# A Nanobody on the DEK C-Terminal Domain: Chemistry Around a Lone Phenylalanine

## The site and the starting interface

One phenylalanine stands out on this surface: an aromatic ring on a helix, ringed by acidic and small polar residues. The target is the DEK C-terminal domain-containing protein from the spider *Trichonephila*, and the sequence shown may be only one domain of it. The binder is a nanobody, a single antibody domain that reaches its target mainly through three loops, CDR1 to CDR3.

Target sequence: MYKNALKEDLIRVVEDLDGTVESTDTIAKLKTKIEKSSTFESDPDFVKTLIQNCIDERVSRNEREATLEKQKVELA

Starting nanobody: QVQLVESGGGLVQAGGSLRLSCVVSGSISSSYIGGWYRQAPGKQRELVAAITSRGTTFYVDSVKGRFTISKDNAKKTVYLQMNSLKPEDTADYFCNLRPSGYSGDEVWGQGTQVTVSS

A model of the two together, with the target as the first chain:
Amino acid sequence: MYKNALKEDLIRVVEDLDGTVESTDTIAKLKTKIEKSSTFESDPDFVKTLIQNCIDERVSRNEREATLEKQKVELA
Amino acid sequence: QVQLVESGGGLVQAGGSLRLSCVVSGSISSSYIGGWYRQAPGKQRELVAAITSRGTTFYVDSVKGRFTISKDNAKKTVYLQMNSLKPEDTADYFCNLRPSGYSGDEVWGQGTQVTVSS
Repeated sequence: MYKNALKEDLIRVVEDLDGTVESTDTIAKLKTKIEKSSTFESDPDFVKTLIQNCIDERVSRNEREATLEKQKVELA
Repeated sequence: QVQLVESGGGLVQAGGSLRLSCVVSGSISSSYIGGWYRQAPGKQRELVAAITSRGTTFYVDSVKGRFTISKDNAKKTVYLQMNSLKPEDTADYFCNLRPSGYSGDEVWGQGTQVTVSS
């Protein structure tokens, strides 16, 4: 379920499940918060999809930022 | 006591567009995840798109780039804009609300039929 997830992805998932994220939360604690959510209890496949979406959005965002940085350097 | 009323379905030609609306009536005092699902005859209901209370959206691969989920919290309405429709999109479309950490069950609408002709 958490393959390729970074801590920032888990933070976004907890927030999208209307959980509270604390600055001291570990990856293990974030996983526990996800797995204790009412959404996970009722539909764990939906949560799996949400996690993958957060990963994919992060990857897409990083790719766009890298492209824009290359373009910015080329125009300088 | 919460009810969902879908509208906007109908018959449309392939390549056309429809906008589905899901109006929430009754009292809601909790955060929720809004979703659109669809079910073709003889098939299981499948997720199409969802939007979280924070506004995060996600879509099944077959509709990415064609469908857009959105919401208007003031109007208590969840929308699904469907563009570039294909015959494969033909189904009953259902809105749902899933409570996030609040007591209560999922709420489902009655459905609105979308038929895409070739």

Numbering runs sequentially along each chain as shown, not by an antibody scheme. Structures and binding outcomes alike are computed here, never measured, so whether any of these nanobodies really binds is unknown.

The phenylalanine is the target's F46. In the starting model, the binder's I33, L47, A50, F58 and R98 all rest against it. Around this greasy centre lie charges: the binder's R54 pairs with the target's E15 and D16, and R98 pairs with D43. The binder's T52 and T56 hydrogen-bond to the target's D16, S53 and S100 to its D18, and the backbone of G101 to its S38. Each mutant below is compared with the best design so far, the parent.

## CDR1, CDR3 and the outer strand of CDR2

The first mutant carries two changes, I to Y at position 33 and S to T at position 100. In the parent, I33 in CDR1 lies against the target's F46, while S100 in CDR3 hydrogen-bonds to its D18. Modelled in complex with the target, the mutant is seemingly a weaker binder, and the parent stays. The prediction settles on no reliable placement, so new contacts cannot be read. Tyrosine's extra bulk may fit poorly beside F46, but the two changes are not separated.

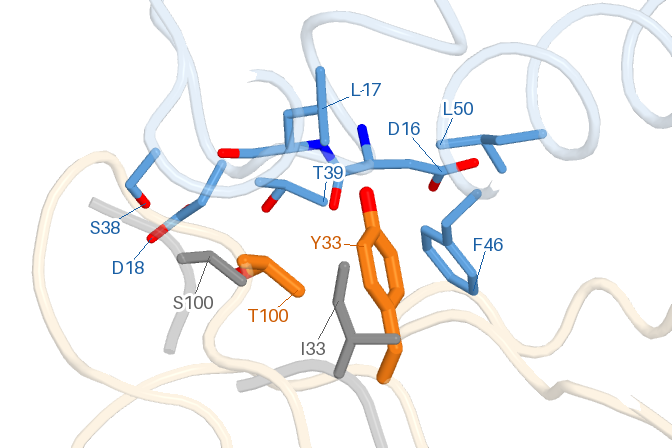
Close-up of I to Y at position 33 and S to T at position 100, old side chains gray, new ones orange, and the target's D16, L17, D18, S38, T39, F46 and L50 blue. Throughout, dashed lines are the polar contacts of just the one model drawn; only those that persist from model to model count as bonds in the text.

The next mutant combines F to P at position 58, S to G at position 100 and Y to D at position 102. F58, in CDR2, covers the target's F46, T49, L50 and N53; S100 bonds to D18; Y102, in CDR3, has no steady contact. This mutant is predicted to bind the target better and becomes the parent. P58 keeps T49, L50 and N53 but leaves F46, G100 only grazes D18, and D102 comes near S37 and S38. Elsewhere, the binder's K64 forms a salt bridge with the target's D56, Y37 hydrogen-bonds to D43, and L47 reaches T49. The new charge pairing may offset the lost aromatic contact, though no single change can claim the gain.

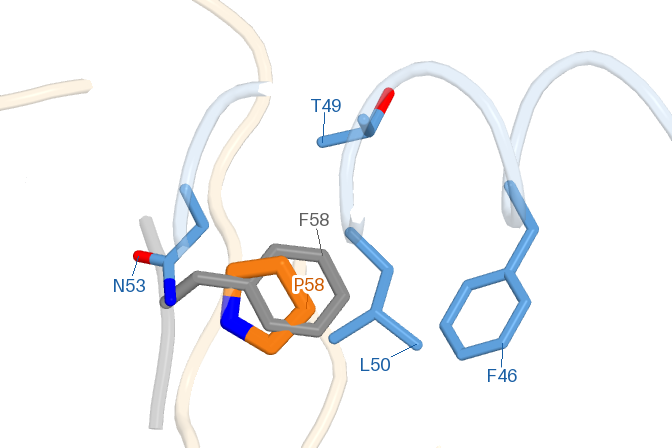
Close-up of F to P at position 58, with the target's F46, T49, L50 and N53.

A single change follows, Y to K at position 59. Y59, in CDR2, lightly touches the target's T49. The change seems, by prediction, to hurt badly, and the parent is kept. No dependable pose emerges for K59. So slight a contact does not explain so large a loss; all that is certain is that an aromatic ring gives way to a flexible charge.

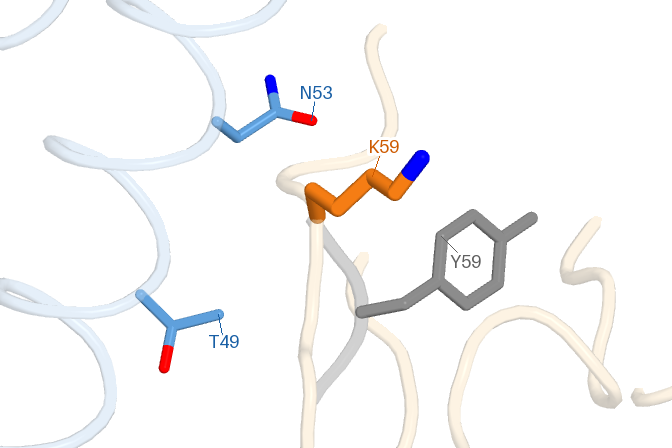
Close-up of Y to K at position 59, laid onto the earlier design's pose, with the target's T49 and N53.

## The basic side chains and the floor of CDR2

Two arginines change together: R to K at position 54 and R to K at position 98. R54 lies along the target's E15 and D16 and pairs with both; R98 forms a salt bridge with D43 and a hydrogen bond to S42. Predicted affinity for this mutant goes up, and it becomes the parent. K54 now rests on D16 alone, without a salt bridge. K98 keeps its pairing with D43 and lies against T39, D43 and F46. Lysine preserves the positive charge that this acidic surface favors, which may be why the swap is tolerated; which change brings the gain is unresolved.

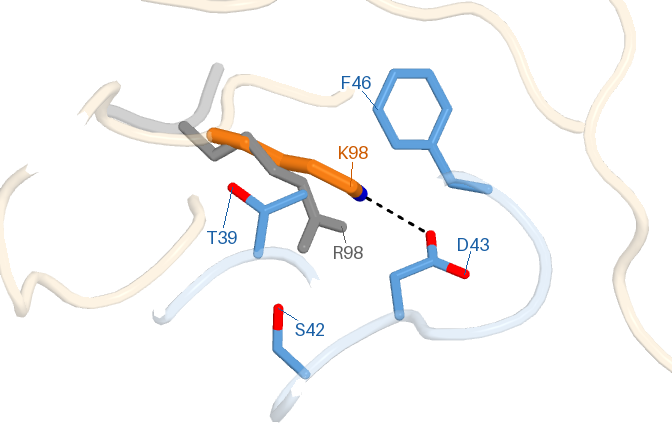
Close-up of R to K at position 98, with the target's T39, S42, D43 and F46.

Next comes A to G at position 50, at the base of CDR2, where A50 sits against the target's F46. The effect on the binder's modelled hold on the target is a tighter one, and the mutant becomes the parent. G50 barely meets F46, and K98 also leaves that ring. In exchange, the binder's I33 reaches the target's L17 and T56 reaches L50. A smaller residue probably gives these neighbors room to settle, and since the change stands alone, the predicted gain belongs to it.

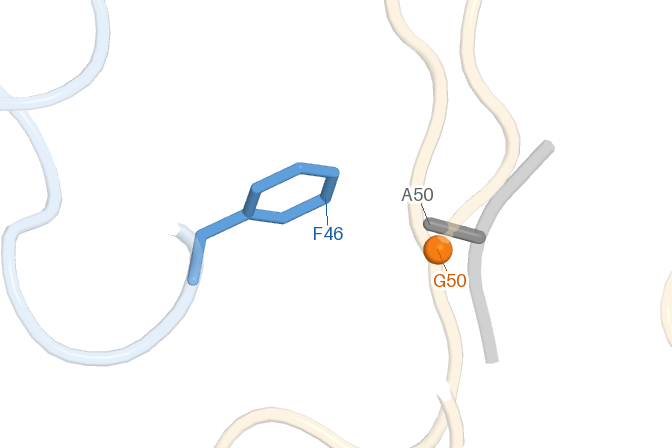
Close-up of A to G at position 50, with the target's F46.

## The CDR1 core and its flanks

Three changes come together: I to V at position 33, G to I at position 34 and T to I at position 57. I33 touches the target's L17 and F46; G34 grazes F46, and T57 grazes N53. Here is what the set does to this binder, according to the prediction: it lowers affinity sharply, and the parent stays. V33 keeps F46 but loses L17, while I34 and I57 still only graze their neighbors. K54 gains a salt bridge with D18 and P58 gains F46, without rescuing the mutant. Valine's shorter side chain may account for the lost L17 contact, but not clearly for the size of the drop.

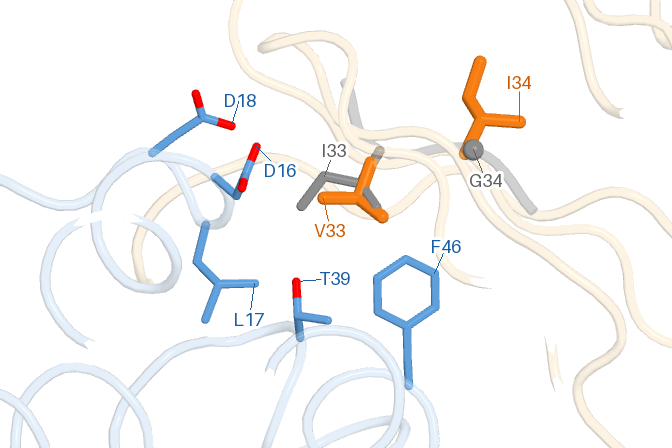
Close-up of I to V at position 33 and G to I at position 34, with the target's D16, L17, D18, T39 and F46.

In CDR3, P changes to K at position 99. P99 has no steady contact with the target. Modelled against the target, this mutant is seemingly a much weaker binder and is set aside. No trustworthy pose is found, and the contacts offer no explanation. An added positive charge, even near an acidic surface, is evidently not enough.

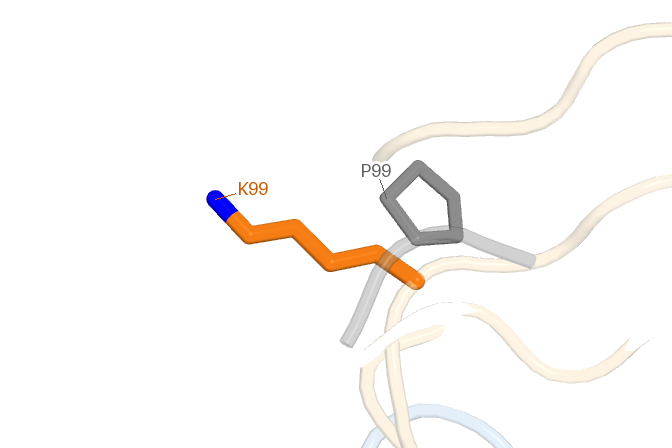
Close-up of P to K at position 99, laid onto the earlier design's pose, with no target residue close enough to be drawn.

Back in CDR1, S changes to K at position 31, where S31 lightly touches the target's D18. The mutant shows no predicted gain and no loss, and the parent is retained. K31 does rest against D18. The charges are opposite, but with no salt bridge modelled, the closer contact seems to add little.

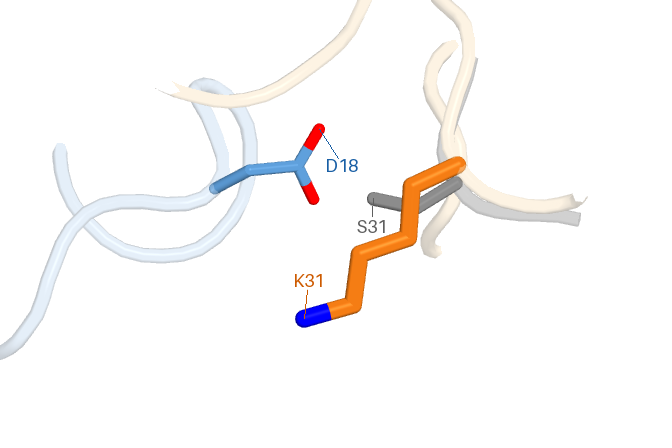
Close-up of S to K at position 31, with the target's D18.

Two neighboring CDR3 residues change next: K to R at position 98 and P to K at position 99. K98 lies on the target's T39 and D43 and pairs with D43; P99 touches nothing steadily. The paired change seems, in the model, to hurt severely, and the parent stays. Again no firm pose appears. Because K at position 99 is just as damaging alone, it may account for the loss here, which leaves arginine at position 98 unjudged.

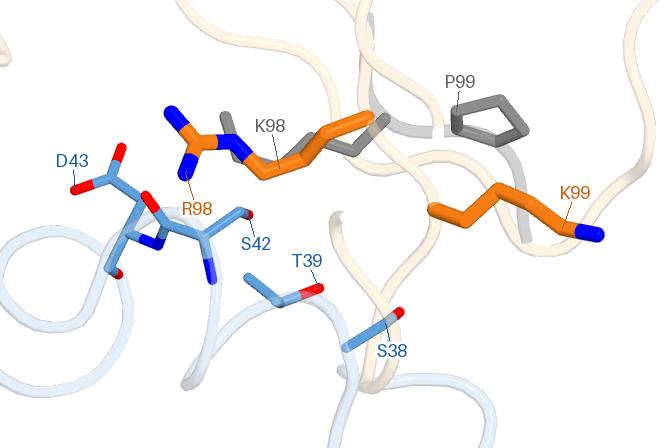
Close-up of K to R at position 98 and P to K at position 99, laid onto the earlier design's pose, with the target's S38, T39, S42 and D43.

## The polar face of CDR2 and the tip of CDR3

This mutant joins I to H at position 33 with T to V at position 56. I33 touches the target's L17 and F46; T56 hydrogen-bonds to D16 and lies against D16 and L50. Predicted affinity goes down, and the parent remains. H33 turns to T39, and V56 keeps only its packing on D16. The binder's T52 also loses D16, and its D61 comes near the target's D56, a like charge. New hydrogen bonds from K54 to the backbone of E15, and from the backbone of Y59 to N53, do not compensate. Valine cannot hydrogen-bond through its side chain, a likely part of the loss, though histidine may contribute.

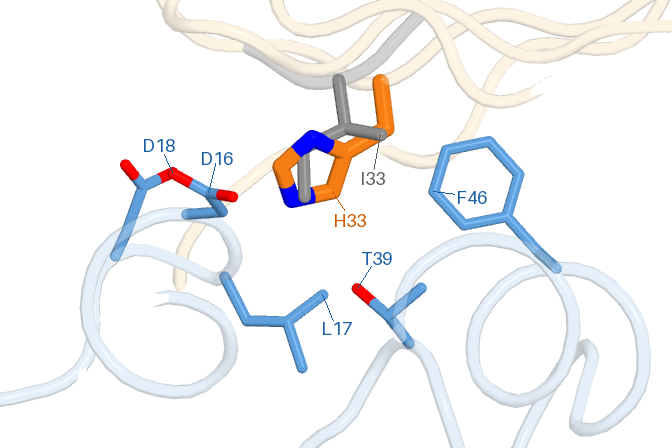
Close-up of I to H at position 33, with the target's D16, L17, D18, T39 and F46.

Another pair follows: S to L at position 53 and G to I at position 101. S53 hydrogen-bonds to the target's D18, and the backbone of G101 to its S38. The effect on the modelled hold is a looser one, so the parent stays. L53 lies against D18 without the hydrogen bond. I101 gains many neighbors: its backbone bonds with L17 and S38, and its side chain meets D18, G19, K33 and S37. The backbones of P99 and G100 also bond to T39, and that of D102 to S38. More contact does not mean better predicted binding here; leucine's inability to hydrogen-bond to D18 is one plausible cost.

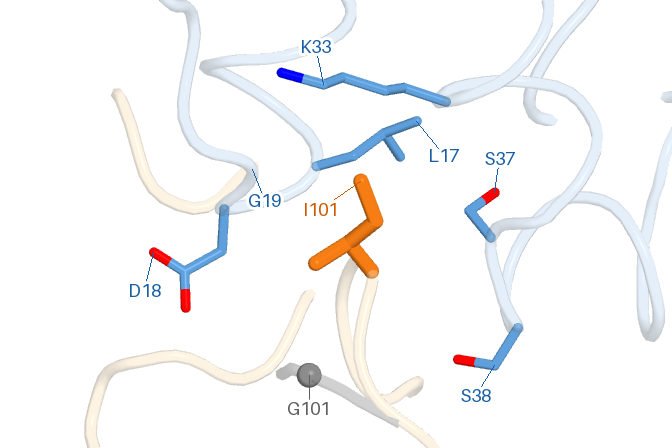
Close-up of G to I at position 101, the old binder laid onto the new pose, with the target's L17, D18, G19, K33, S37 and S38.

Then G changes to F at position 50 and S to N at position 53. G50 scarcely meets the target's F46, while S53 hydrogen-bonds to D18. Here is what the pair does to this binder in prediction: it lowers affinity, and the parent is kept. F50 covers F46, T49 and L50, and N53 retains the bond to D18. K98 regains F46 but leaves T39, I33 loses L17, and T56 loses L50. The large ring probably crowds out these neighbors, in keeping with the gain when position 50 became smaller.

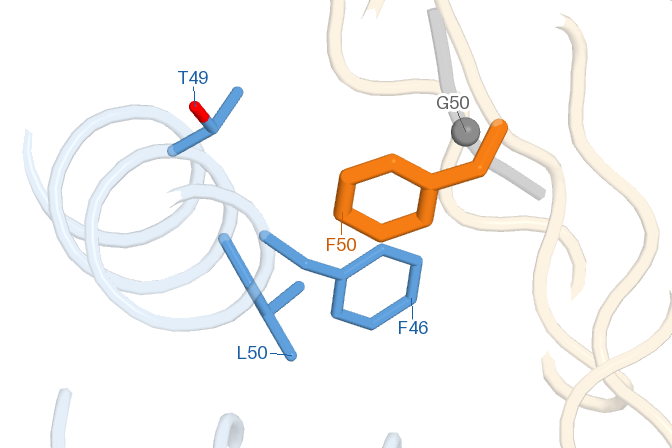
Close-up of G to F at position 50, with the target's F46, T49 and L50.

## Charge, hydroxyl and backbone around the site

Three changes now span the loops: S to Y at position 31, I to P at position 51 and K to L at position 98. S31 grazes the target's D18, I51 grazes F46, and K98 pairs with D43. Modelled in complex, the mutant is seemingly a far weaker binder, and the parent stays. No reliable pose results. Leucine has no charge to offer D43, a likely handicap, but the three effects cannot be told apart.

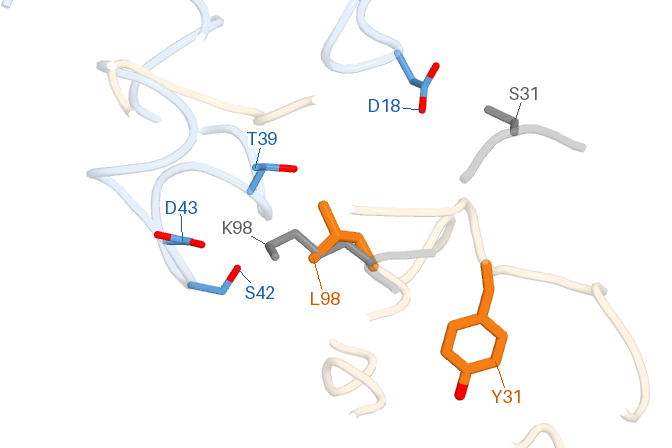
Close-up of K to L at position 98 and S to Y at position 31, laid onto the earlier design's pose, with the target's D18, T39, S42 and D43.

T to I at position 56 is tested alone. T56 hydrogen-bonds to the target's D16 and also touches L50. This mutant is predicted to bind much worse and is dropped. I56 still lies on D16, but its hydrogen bond and L50 are gone; T52 loses D16, and I33 loses L17. K54 bonds to the backbone of E15, Y59's backbone bonds to N53, and P58 touches F46, all to no avail. The likely cause is the missing hydroxyl, since isoleucine cannot satisfy an acid as threonine can.

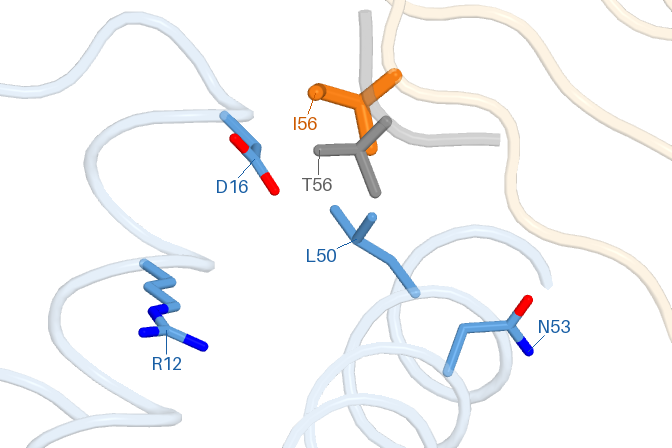
Close-up of T to I at position 56, with the target's R12, D16, L50 and N53.

Two CDR3 changes come next: K to R at position 98 and E to S at position 106. K98 lies on the target's T39 and D43 and pairs with D43; E106 grazes S42. The paired change seems, by prediction, to help, and the mutant becomes the parent. R98 now hydrogen-bonds to S42 and to the backbone of S38, though its salt bridge with D43 is no longer seen. S106 touches nothing steadily. D102 lies against D18 and S37, and its backbone bonds to D18. Arginine's capacity for several hydrogen bonds may matter, as may removing a negative charge near an acidic surface; the two remain unseparated.

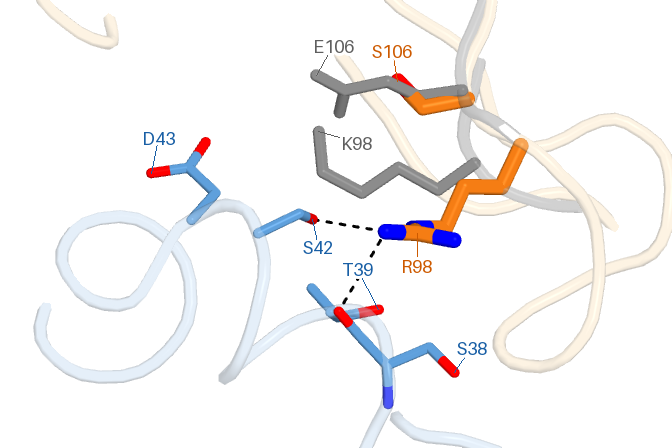
Close-up of K to R at position 98 and E to S at position 106, with the target's S38, T39, S42 and D43.

The last mutant carries I to L at position 33 and I to M at position 51. I33 touches the target's L17 and F46, and I51 grazes F46. Predicted affinity stays about the same, so the parent is kept. L33 only skims D16, D18 and T39, and M51 still grazes F46. All four side chains are nonpolar and similar in size, which may be why the swap is tolerated, though the contacts do not show what makes up for the lost packing.

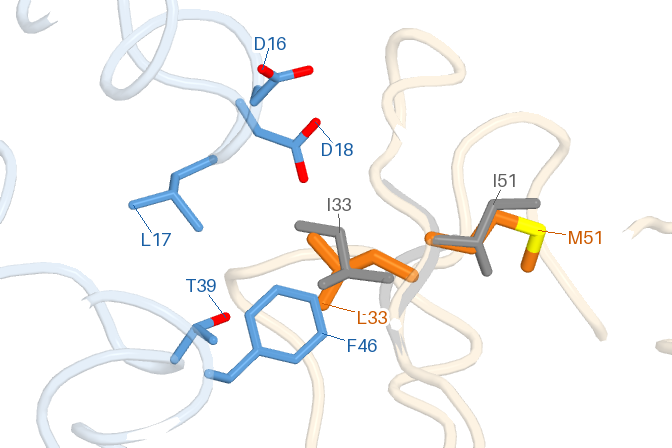
Close-up of I to L at position 33 and I to M at position 51, with the target's D16, L17, D18, T39 and F46.

## The final complex

The best design overall is the mutant with R98 and S106, predicted to bind far better than the starting nanobody. It differs from the start at positions 50, 54, 58, 100, 102 and 106; position 98 has returned to its original arginine.

Final nanobody: QVQLVESGGGLVQAGGSLRLSCVVSGSISSSYIGGWYRQAPGKQRELVAGITSKGTTPYVDSVKGRFTISKDNAKKTVYLQMNSLKPEDTADYFCNLRPGGDSGDSVWGQGTQVTVSS

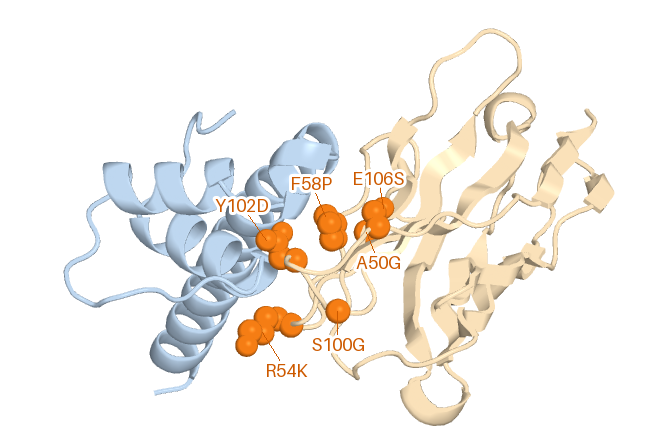
The whole final complex, target pale blue and binder pale orange, with the side chains that differ from the start as orange spheres.

## What this target wants from a binder

The predictions favor a compact greasy contact with the target's F46, framed by polar and positive groups that answer its acids. Position 33 favors isoleucine, with leucine apparently tolerated; tyrosine, valine and histidine all appear in weaker mutants, though never alone. Position 50 favors glycine, and the one bulky replacement tried there, phenylalanine, comes with a loss.

Position 56 gives the clearest polar lesson: keep threonine, whose hydroxyl serves the target's D16. T52 supports the same acid. Serine at position 53 suits D18, but its replacements were tested only in company. Position 98 favors a positive side chain, lysine or arginine, near D43 and S42. Lysine at position 54 and K64 add positive charge facing E15, D16 and D56.

In the final model, D102 bonds to the target's S38 and T39, so a negative residue can fit where it meets polar groups. Avoid lysine at positions 59 and 99, where single changes are predicted to be very costly for reasons the contacts do not reveal. Above all, do not judge a change by the contacts it adds: isoleucine at position 101 and phenylalanine at position 50 both bring many, and both belong to mutants predicted to be weaker.